User: The target is a DUF1905 domain-containing protein from Hymenobacter: MESFQAEQKFEAVIEADSADGGLFVAVPFSVQEMYGTKGKLPVQTTLDGFPYRTTLAPLGDGHHGLPVPREVRRALGKTVGDTLRVALRHAPEVHVVTLPPDLAGALDAAPAARTFFETLPRPDQRDYVRWLDGAKTTEGRTQRLATTIQRLRNGQKRA

The starting design is a 76-residue minibinder: GYSLRFAVKDGRLIGYVLRDGEVVEVIEQPKAKTLREYRNAMFAILDEVKKKYPLSQEAFQKAVASYVRVVKEALQ

Modelled complex:
Amino acid sequence: MESFQAEQKFEAVIEADSADGGLFVAVPFSVQEMYGTKGKLPVQTTLDGFPYRTTLAPLGDGHHGLPVPREVRRALGKTVGDTLRVALRHAPEVHVVTLPPDLAGALDAAPAARTFFETLPRPDQRDYVRWLDGAKTTEGRTQRLATTIQRLRNGQKRA
Amino acid sequence: GYSLRFAVKDGRLIGYVLRDGEVVEVIEQPKAKTLREYRNAMFAILDEVKKKYPLSQEAFQKAVASYVRVVKEALQ
Repeated sequence: MESFQAEQKFEAVIEADSADGGLFVAVPFSVQEMYGTKGKLPVQTTLDGFPYRTTLAPLGDGHHGLPVPREVRRALGKTVGDTLRVALRHAPEVHVVTLPPDLAGALDAAPAARTFFETLPRPDQRDYVRWLDGAKTTEGRTQRLATTIQRLRNGQKRA
Repeated sequence: GYSLRFAVKDGRLIGYVLRDGEVVEVIEQPKAKTLREYRNAMFAILDEVKKKYPLSQEAFQKAVASYVRVVKEALQ
């Protein structure tokens, strides 16, 4: 089965990592058998319909966990012992996207735009960042930032 | 086709493998006290069942959903 064609859906209970108290859900299938890696696996997910991109991490026993950070838990009103409905698929992007502070701040002020931005594949996220960074003036950058937020609110990647 | 349902009895996770509504195997795990212990028991049952029986993706999803329900009840 090809990893890029398969979306995996499952229910899971939120657990706490005994080492650091971080919350996660266990992935009920073998990531190694399905995707060929014992290590980390980048994924696009929804958690109770909330879009969330992350990396599956080994649990140390041949299985993997999906981290559930505080921002996601607060958005869902959930904690240790609660159930999540997970949909996930492999997202084989190797790019790390570092958000400039002005974009991060604007996204914090615009939750709908932030939610859509977080669903974008990393190359599309990088397209916005690179476009912003390509502005030659402060005024140009400010205009591109406003345009970025408007397009993200409309569910659009950079055009 | 094959399906798998979970139950908890006396702190033990039990997997029932069914073919067309009839139980063909019962897989019992040791007593568990914590969510981590129940999760490991579920993995053991899923691994054994996957080796022996052709579960569809839908049957696997339903099995995991049944596990979530019974373990949540057992730990409350």

How does it sit on the target?

Model: All structures and binding effects here are computed, not measured. The binder lays two helices against the target's strands and loops. On the first, Leu35 rests on target Val13 and Glu15, and Phe43 covers target Ala26, Pro28 and His63. Binder Arg39 forms salt bridges with target Glu15 and Asp61, as binder Lys50 does with target Glu33.

On the second helix, Gln57 hydrogen-bonds to the backbone of target Glu7, Phe60 lies against target Pro28 and Phe29, and Gln61 meets target Lys9. Binder Val64 also touches target Pro28, while binder Val68 sits on target Glu11, Ala12, Val13 and Thr83.

User: What's the likely effect of Leu35Met with Gln61Phe?

Model: No real change in binding is predicted, so the starting sequence remains the working design. Met35 keeps leucine's contacts with target Val13 and Glu15. Phe61 leaves target Lys9 for the hydrophobic Phe10, Pro28 and Phe29, and binder Gln57 gains a hydrogen bond to target Gln8, but there is no net benefit.

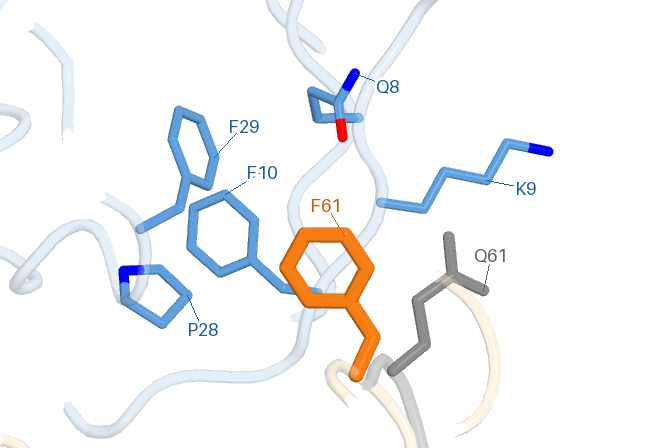
Gln61Phe beside target Gln8, Lys9, Phe10, Pro28 and Phe29, with the old side chain gray, the new one orange and the target's residues blue. In every panel, a dashed line is a polar contact in that particular model; the text counts only contacts that most of the models share.

User: Does Gly1Ser with Gln61Phe compromise binding relative to the working design?

Model: No, it's a predicted improvement, and both substitutions are kept. Phe61 again reaches target Phe10, Pro28 and Phe29, a plausible home for an aromatic ring. Neither glycine nor serine at position 1 has a lasting target contact, so the contacts don't explain why this mutant fares better than the previous one.

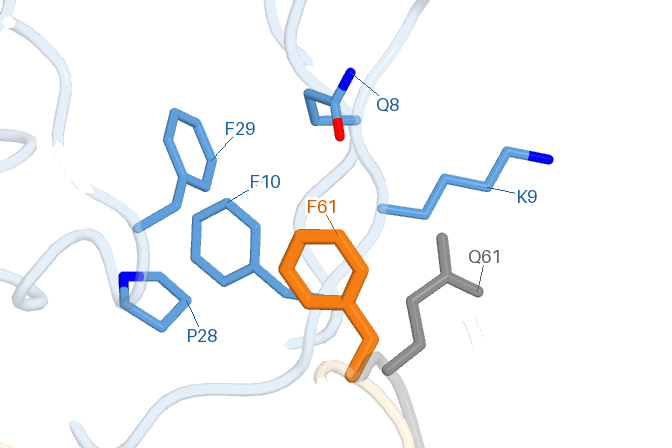
Gln61Phe with target Gln8, Lys9, Phe10, Pro28 and Phe29.

User: Could Val68Ala with Lys72Leu boost binding?

Model: No, predicted binding falls sharply, and the binder can no longer be placed reliably. Alanine would cover less of target Glu11, Ala12, Val13 and Thr83 than valine does. Leucine replaces a lysine that grazes target Gly81, Asp82 and Thr83, a polar patch. Either substitution could be responsible.

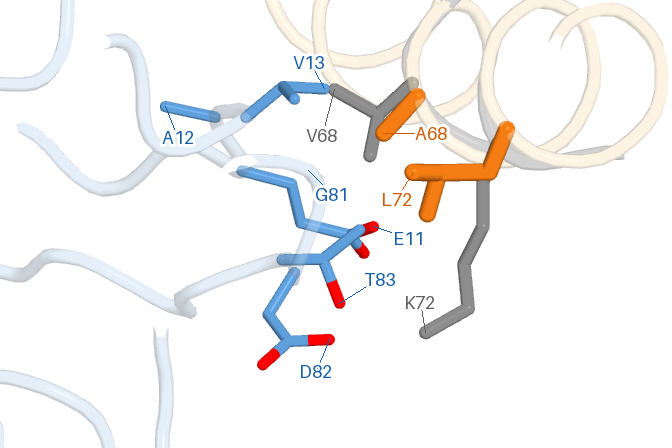
Val68Ala and Lys72Leu laid onto the earlier pose, near target Glu11, Ala12, Val13, Asp82 and Thr83.

User: Would Phe60Ile with Ala65Gln make the binder better?

Model: Probably not; it looks unchanged, and neither is kept. Ile60 only brushes target Pro28, where phenylalanine covers both Pro28 and Phe29. Gln65 turns a marginal contact with target Glu11 into packing and a hydrogen bond, so a gain may offset a loss.

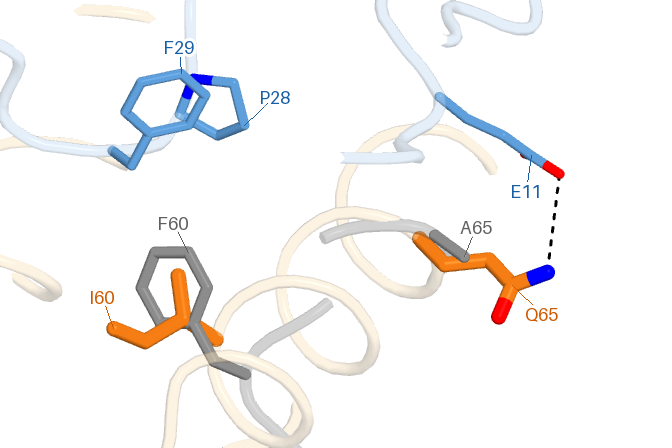
Phe60Ile and Ala65Gln with target Glu11, Pro28 and Phe29.

User: Tell me whether Lys50Glu with Phe60Ile improves affinity.

Model: No, predicted affinity drops steeply, with no dependable binding pose. Glu50 puts a negative charge where lysine pairs with target Glu33. Repulsion is a reasonable suspect, but Ile60 also removes a ring, this time without Gln65, so the blame can't be assigned.

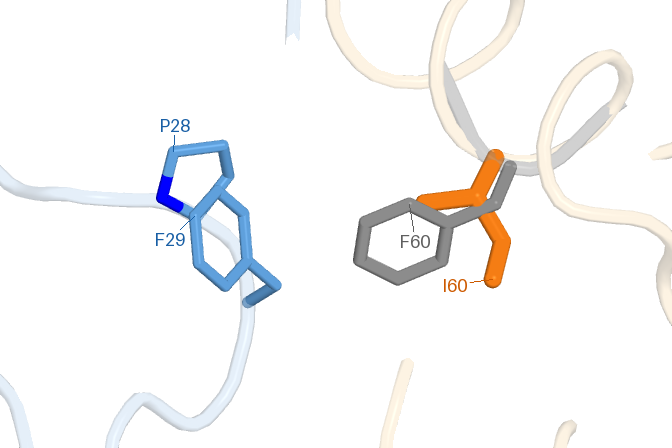
Phe60Ile laid onto the earlier pose, beside target Pro28 and Phe29.

User: What's the likely effect of Leu46Asn?

Model: A gain in binding is expected, and this becomes the working design. Both side chains only skim target Pro28, while binder Phe43 loses target Ala26 and binder Phe61 loses target Pro28. These contacts don't account for the gain.

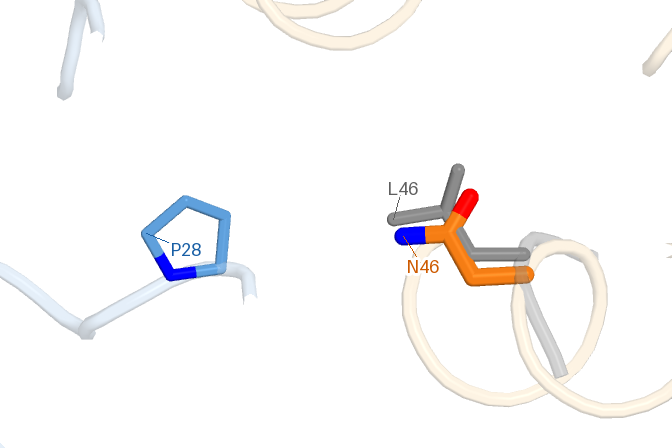
Leu46Asn beside target Pro28.

User: Does Phe43Asp compromise binding?

Model: Yes, it is predicted to compromise it severely, leaving the binder's placement uncertain. Phe43 rests on target Pro28 and His63, both good partners for an aromatic ring. Aspartate is short and charged, so it probably loses that packing and is costly to bury.

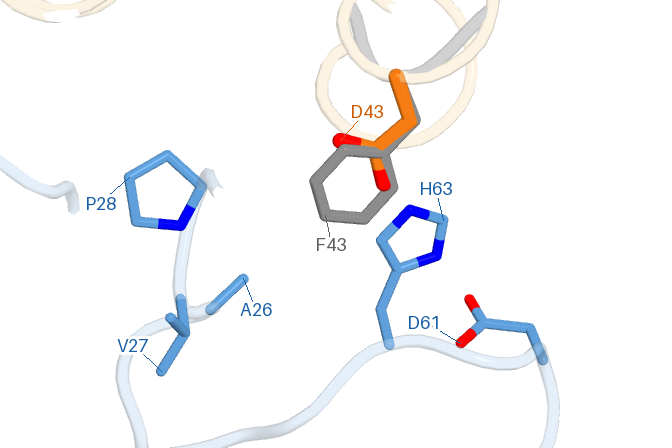
Phe43Asp laid onto the earlier pose, near target Ala26, Pro28, Asp61 and His63.

User: Could Leu35Gln, Phe43Gly and Phe61Asp together strengthen binding?

Model: No, they are expected to weaken it greatly, and no convincing pose emerges. Three hydrophobic side chains go at once: Leu35 from target Val13 and Glu15, Phe43 from target Pro28 and His63, and Phe61 from target Phe10 and Phe29. Their separate costs are unknown.

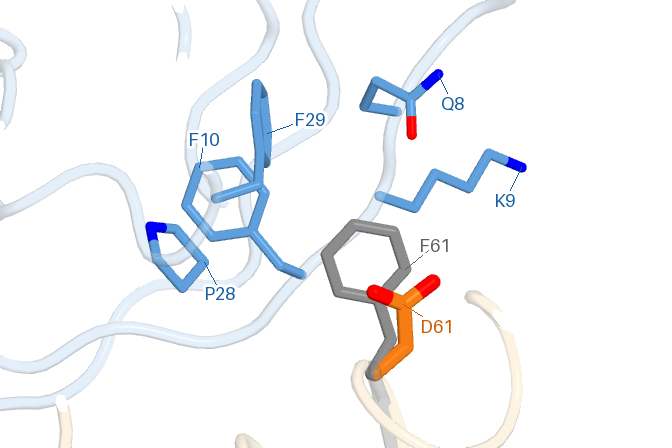
Phe61Asp laid onto the earlier pose, near target Lys9, Phe10, Pro28 and Phe29.

User: Would Gln57His make the binder better?

Model: Probably not; it looks level, so glutamine stays. Histidine makes a hydrogen bond to target Gln8 just as glutamine does, suggesting that either polar side chain can serve here.

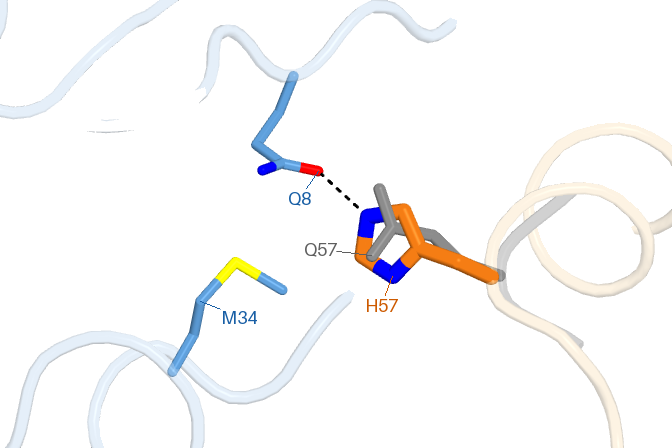
Gln57His with target Gln8 and Met34.

User: Does affinity improve with Asn46Phe and Val64Pro?

Model: No, modelled affinity falls a long way, and the pose is unresolved. Val64 contacts target Pro28 from within a helix, which proline may distort because it cannot donate a backbone hydrogen bond. Phe46 also adds bulk near the same target residue and could share the blame.

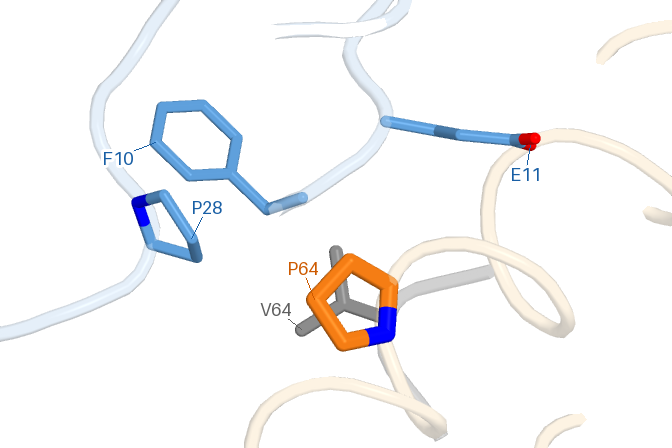
Val64Pro with target Phe10, Glu11 and Pro28.

User: What should I expect from Phe43Gln with Phe61Ile?

Model: A large loss in binding is predicted, without a trustworthy pose. Gln43 offers target Pro28 and His63 a polar amide in place of a ring. Ile61 stays hydrophobic but lacks the flat face that meets target Phe10 and Phe29. Lost aromatic packing at either site could explain it.

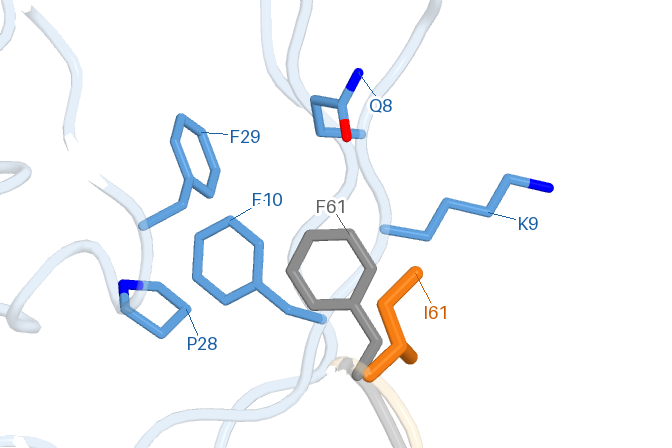
Phe61Ile laid onto the earlier pose, near target Lys9, Phe10, Pro28 and Phe29.

User: Does Asn40Lys with Ala59Ser compromise binding?

Model: No, it's a computed improvement, and both join the working design. Asn40 grazes target Asp61, whereas Lys40 has no steady partner, and position 59 has none before or after. Elsewhere, binder Arg39 gains packing on target Phe24 and Leu59, and binder Met42 on target Pro28. The benefit may be indirect, or the added positive charge may suit the nearby acidic residue.

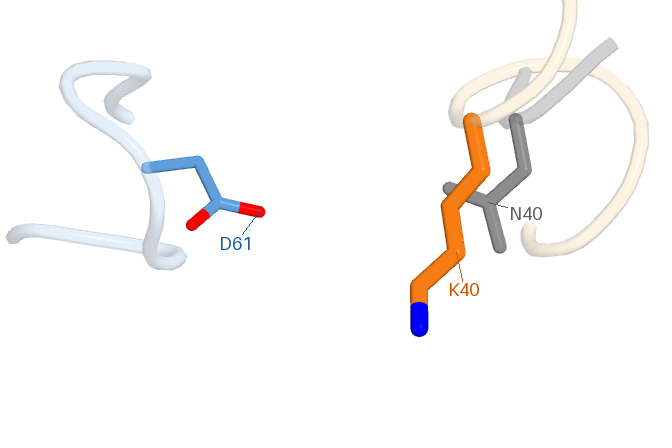
Asn40Lys beside target Asp61.

User: Could Leu35Ile with Asn46His boost binding?

Model: No, modelled binding stays level, and neither is adopted. Ile35 keeps target Val13 and Glu15 and adds Val80. In the current working design, Asn46 hydrogen-bonds to the backbone of target Pro28, and His46 gives that up. The recent packing gains of binder Arg39 and Met42 also vanish, so the effects may cancel.

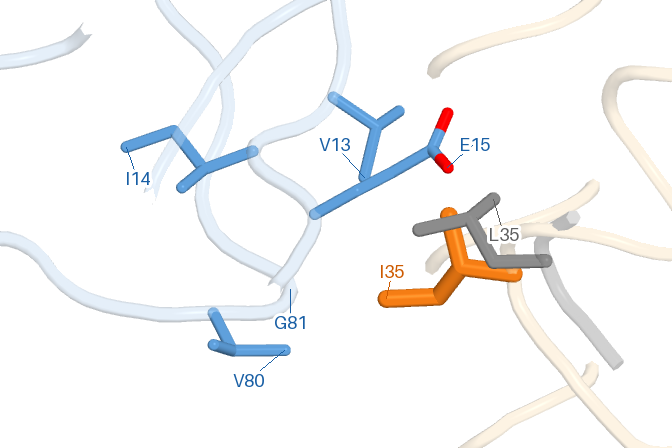
Leu35Ile with target Val13, Glu15 and Val80.

User: Would Phe43Ser with Lys72Arg make a better binder?

Model: Probably not; it looks far worse and has no well-defined pose. Serine is too small to replace a ring that now spans target Ala26, Pro28, Leu59 and His63. That fits the other losses involving binder position 43, although Arg72 might also disturb lysine's current packing on target Val13 and hydrogen bond to Thr83.

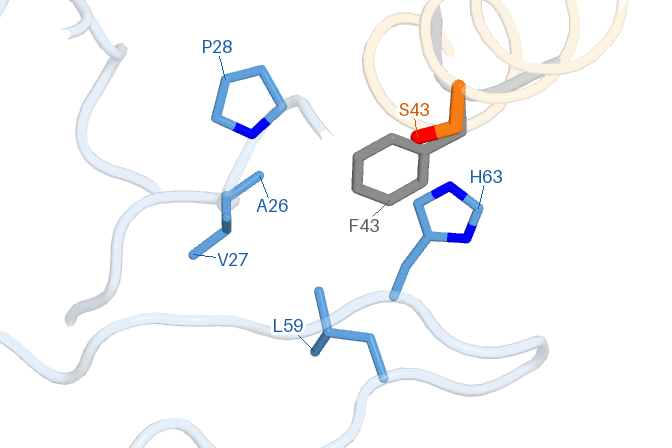
Phe43Ser laid onto the earlier pose, near target Ala26, Pro28, Leu59 and His63.

User: Tell me whether Phe43Arg with Phe60Tyr raises affinity.

Model: No, expected affinity drops heavily, and the binder's position becomes uncertain. Arginine is large, but its flexible, charged side chain probably fits poorly where Phe43 meets target Pro28 and its neighbors. Tyr60 adds a hydroxyl near target Pro28 and Phe29, with an effect that can't be separated out.

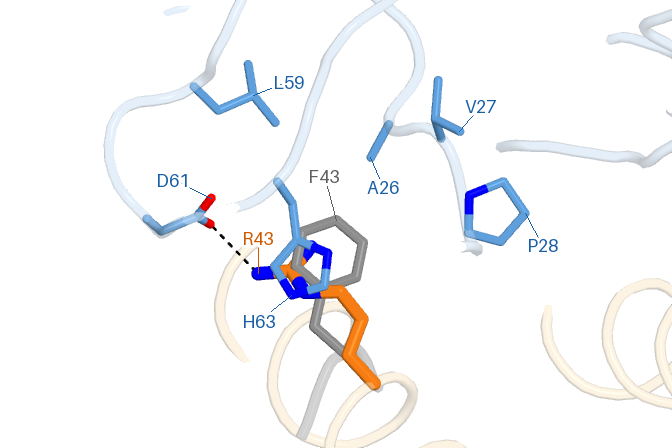
Phe43Arg with target Ala26, Pro28, Leu59, Asp61 and His63.

User: What's the likely effect of Arg36His with Phe61Asp?

Model: The prediction is a large loss in binding. Position 36 only brushes target Glu15 either way. Phe61, now against target Gln8 and Phe10, gives way to an aspartate that scarcely reaches target Lys9, and binder Arg39 loses target Leu59. The missing ring is the likelier cause, though it isn't tested alone.

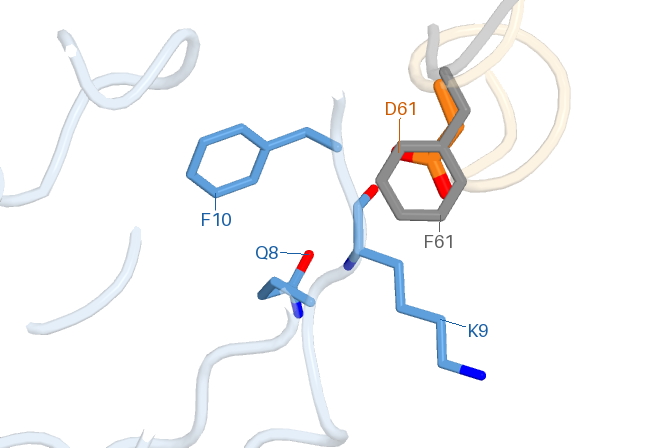
Phe61Asp with target Gln8, Lys9 and Phe10.

User: Does Arg36Lys with Ser66Asn compromise binding?

Model: No, it is predicted to match the working design, which stays as it is. Lys36 preserves the positive charge and the faint contact with target Glu15, and neither residue at position 66 steadily engages the target.

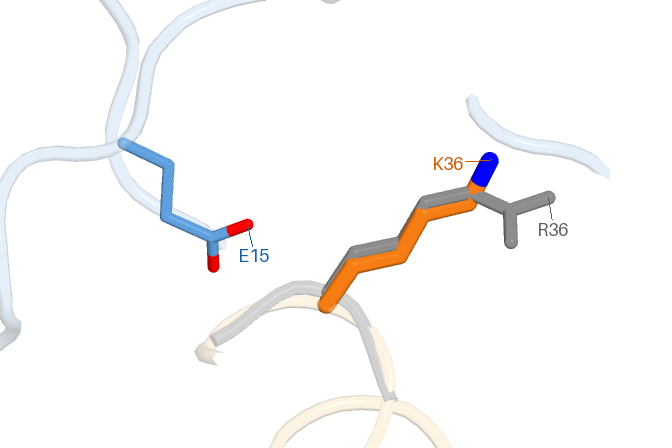
Arg36Lys beside target Glu15.

User: Could Asn46Leu with Phe60His tighten binding?

Model: No, computed binding holds steady, and the mutant is set aside. Leu46 loses the hydrogen bond to the backbone of target Pro28, while His60 makes one in place of phenylalanine's packing on target Pro28 and Phe29. One bond may stand in for the other, though binder Arg39 and Met42 also lose some packing.

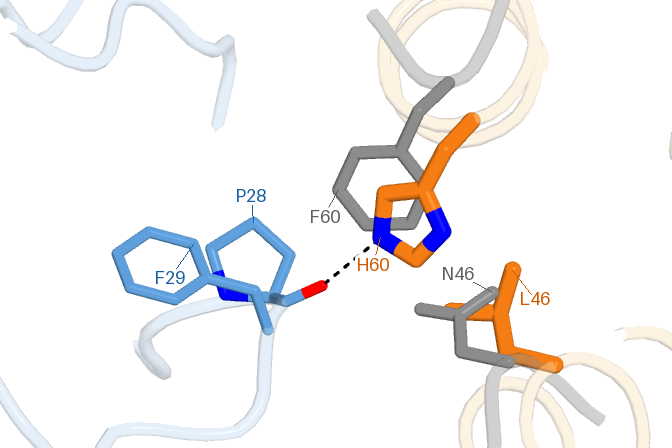
Phe60His and Asn46Leu with target Pro28 and Phe29.

User: Would Arg36Lys, Phe61Tyr and Val68His make the binder better?

Model: Probably, yes, and all three are carried forward. His68 keeps valine's packing on target Ala12 and Val13, gives up Thr83, and hydrogen-bonds to the backbone of target Glu11. Tyr61 stays on target Phe10 while exchanging Gln8 for Lys9, and Lys36 loses the faint contact with target Glu15. Elsewhere, binder Lys50 gains target Phe29, binder Leu35 loses target Val13, and binder Gln57 moves its hydrogen bond from target Gln8 to the Glu7 backbone. Since Arg36Lys also appears in a neutral mutant, the two new rings are the likelier contributors, but neither is isolated.

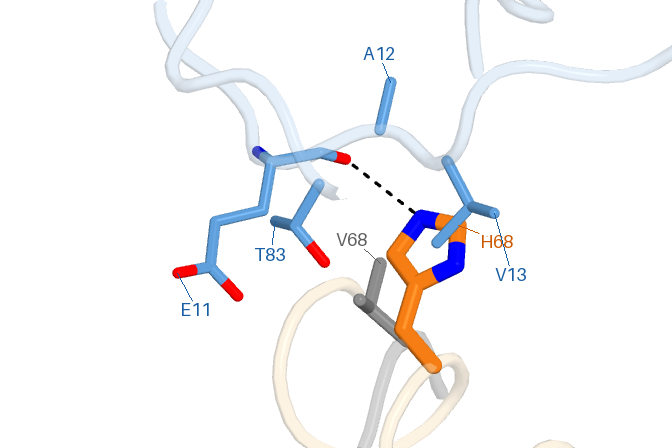
Val68His with target Glu11, Ala12, Val13 and Thr83.

User: Which design comes out best overall?

Model: That last mutant, which is predicted to bind far better than the start, with a confidently modelled interface. It carries Gly1Ser, Arg36Lys, Asn40Lys, Leu46Asn, Ala59Ser, Gln61Tyr and Val68His.

Its sequence is: SYSLRFAVKDGRLIGYVLRDGEVVEVIEQPKAKTLKEYRKAMFAINDEVKKKYPLSQESFYKAVASYHRVVKEALQ

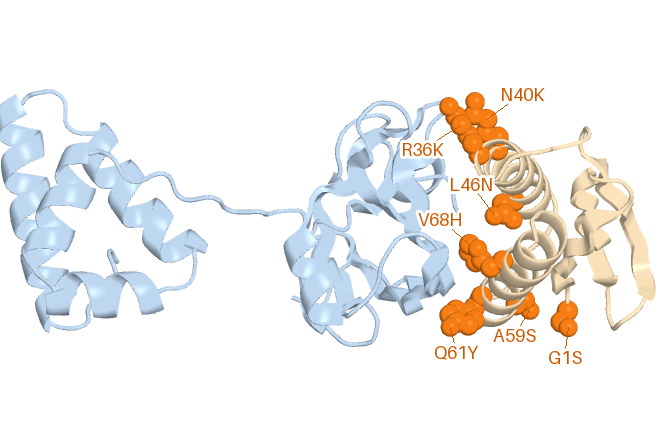
The final complex, with the target pale blue, the binder pale orange and the side chains that differ from the start as orange spheres.

User: What does this target want from a binder?

Model: The predictions favor hydrophobic cover around target Pro28, supplied by binder Met42, Phe43, Phe60 and Val64. Phe43 has the strongest case, since every mutant replacing it fares far worse, including Phe43Asp alone. Position 60 accepts isoleucine or histidine in some combinations. At binder position 61, they favor phenylalanine or tyrosine against target Phe10.

Around that core, they favor polar side chains that reach the target's backbone: binder Asn46 to Pro28, Gln57 to Glu7 and His68 to Glu11, with the histidine also covering target Ala12 and Val13. Binder Arg39 pairs with target Glu15, and binder Asp47 hydrogen-bonds to target His63.

They argue against small, polar or charged replacements for Phe43, and against aspartate at binder position 61. Glutamate at 50, proline at 64 and alanine at 68 also look risky, although these, like that aspartate, appear only alongside other substitutions.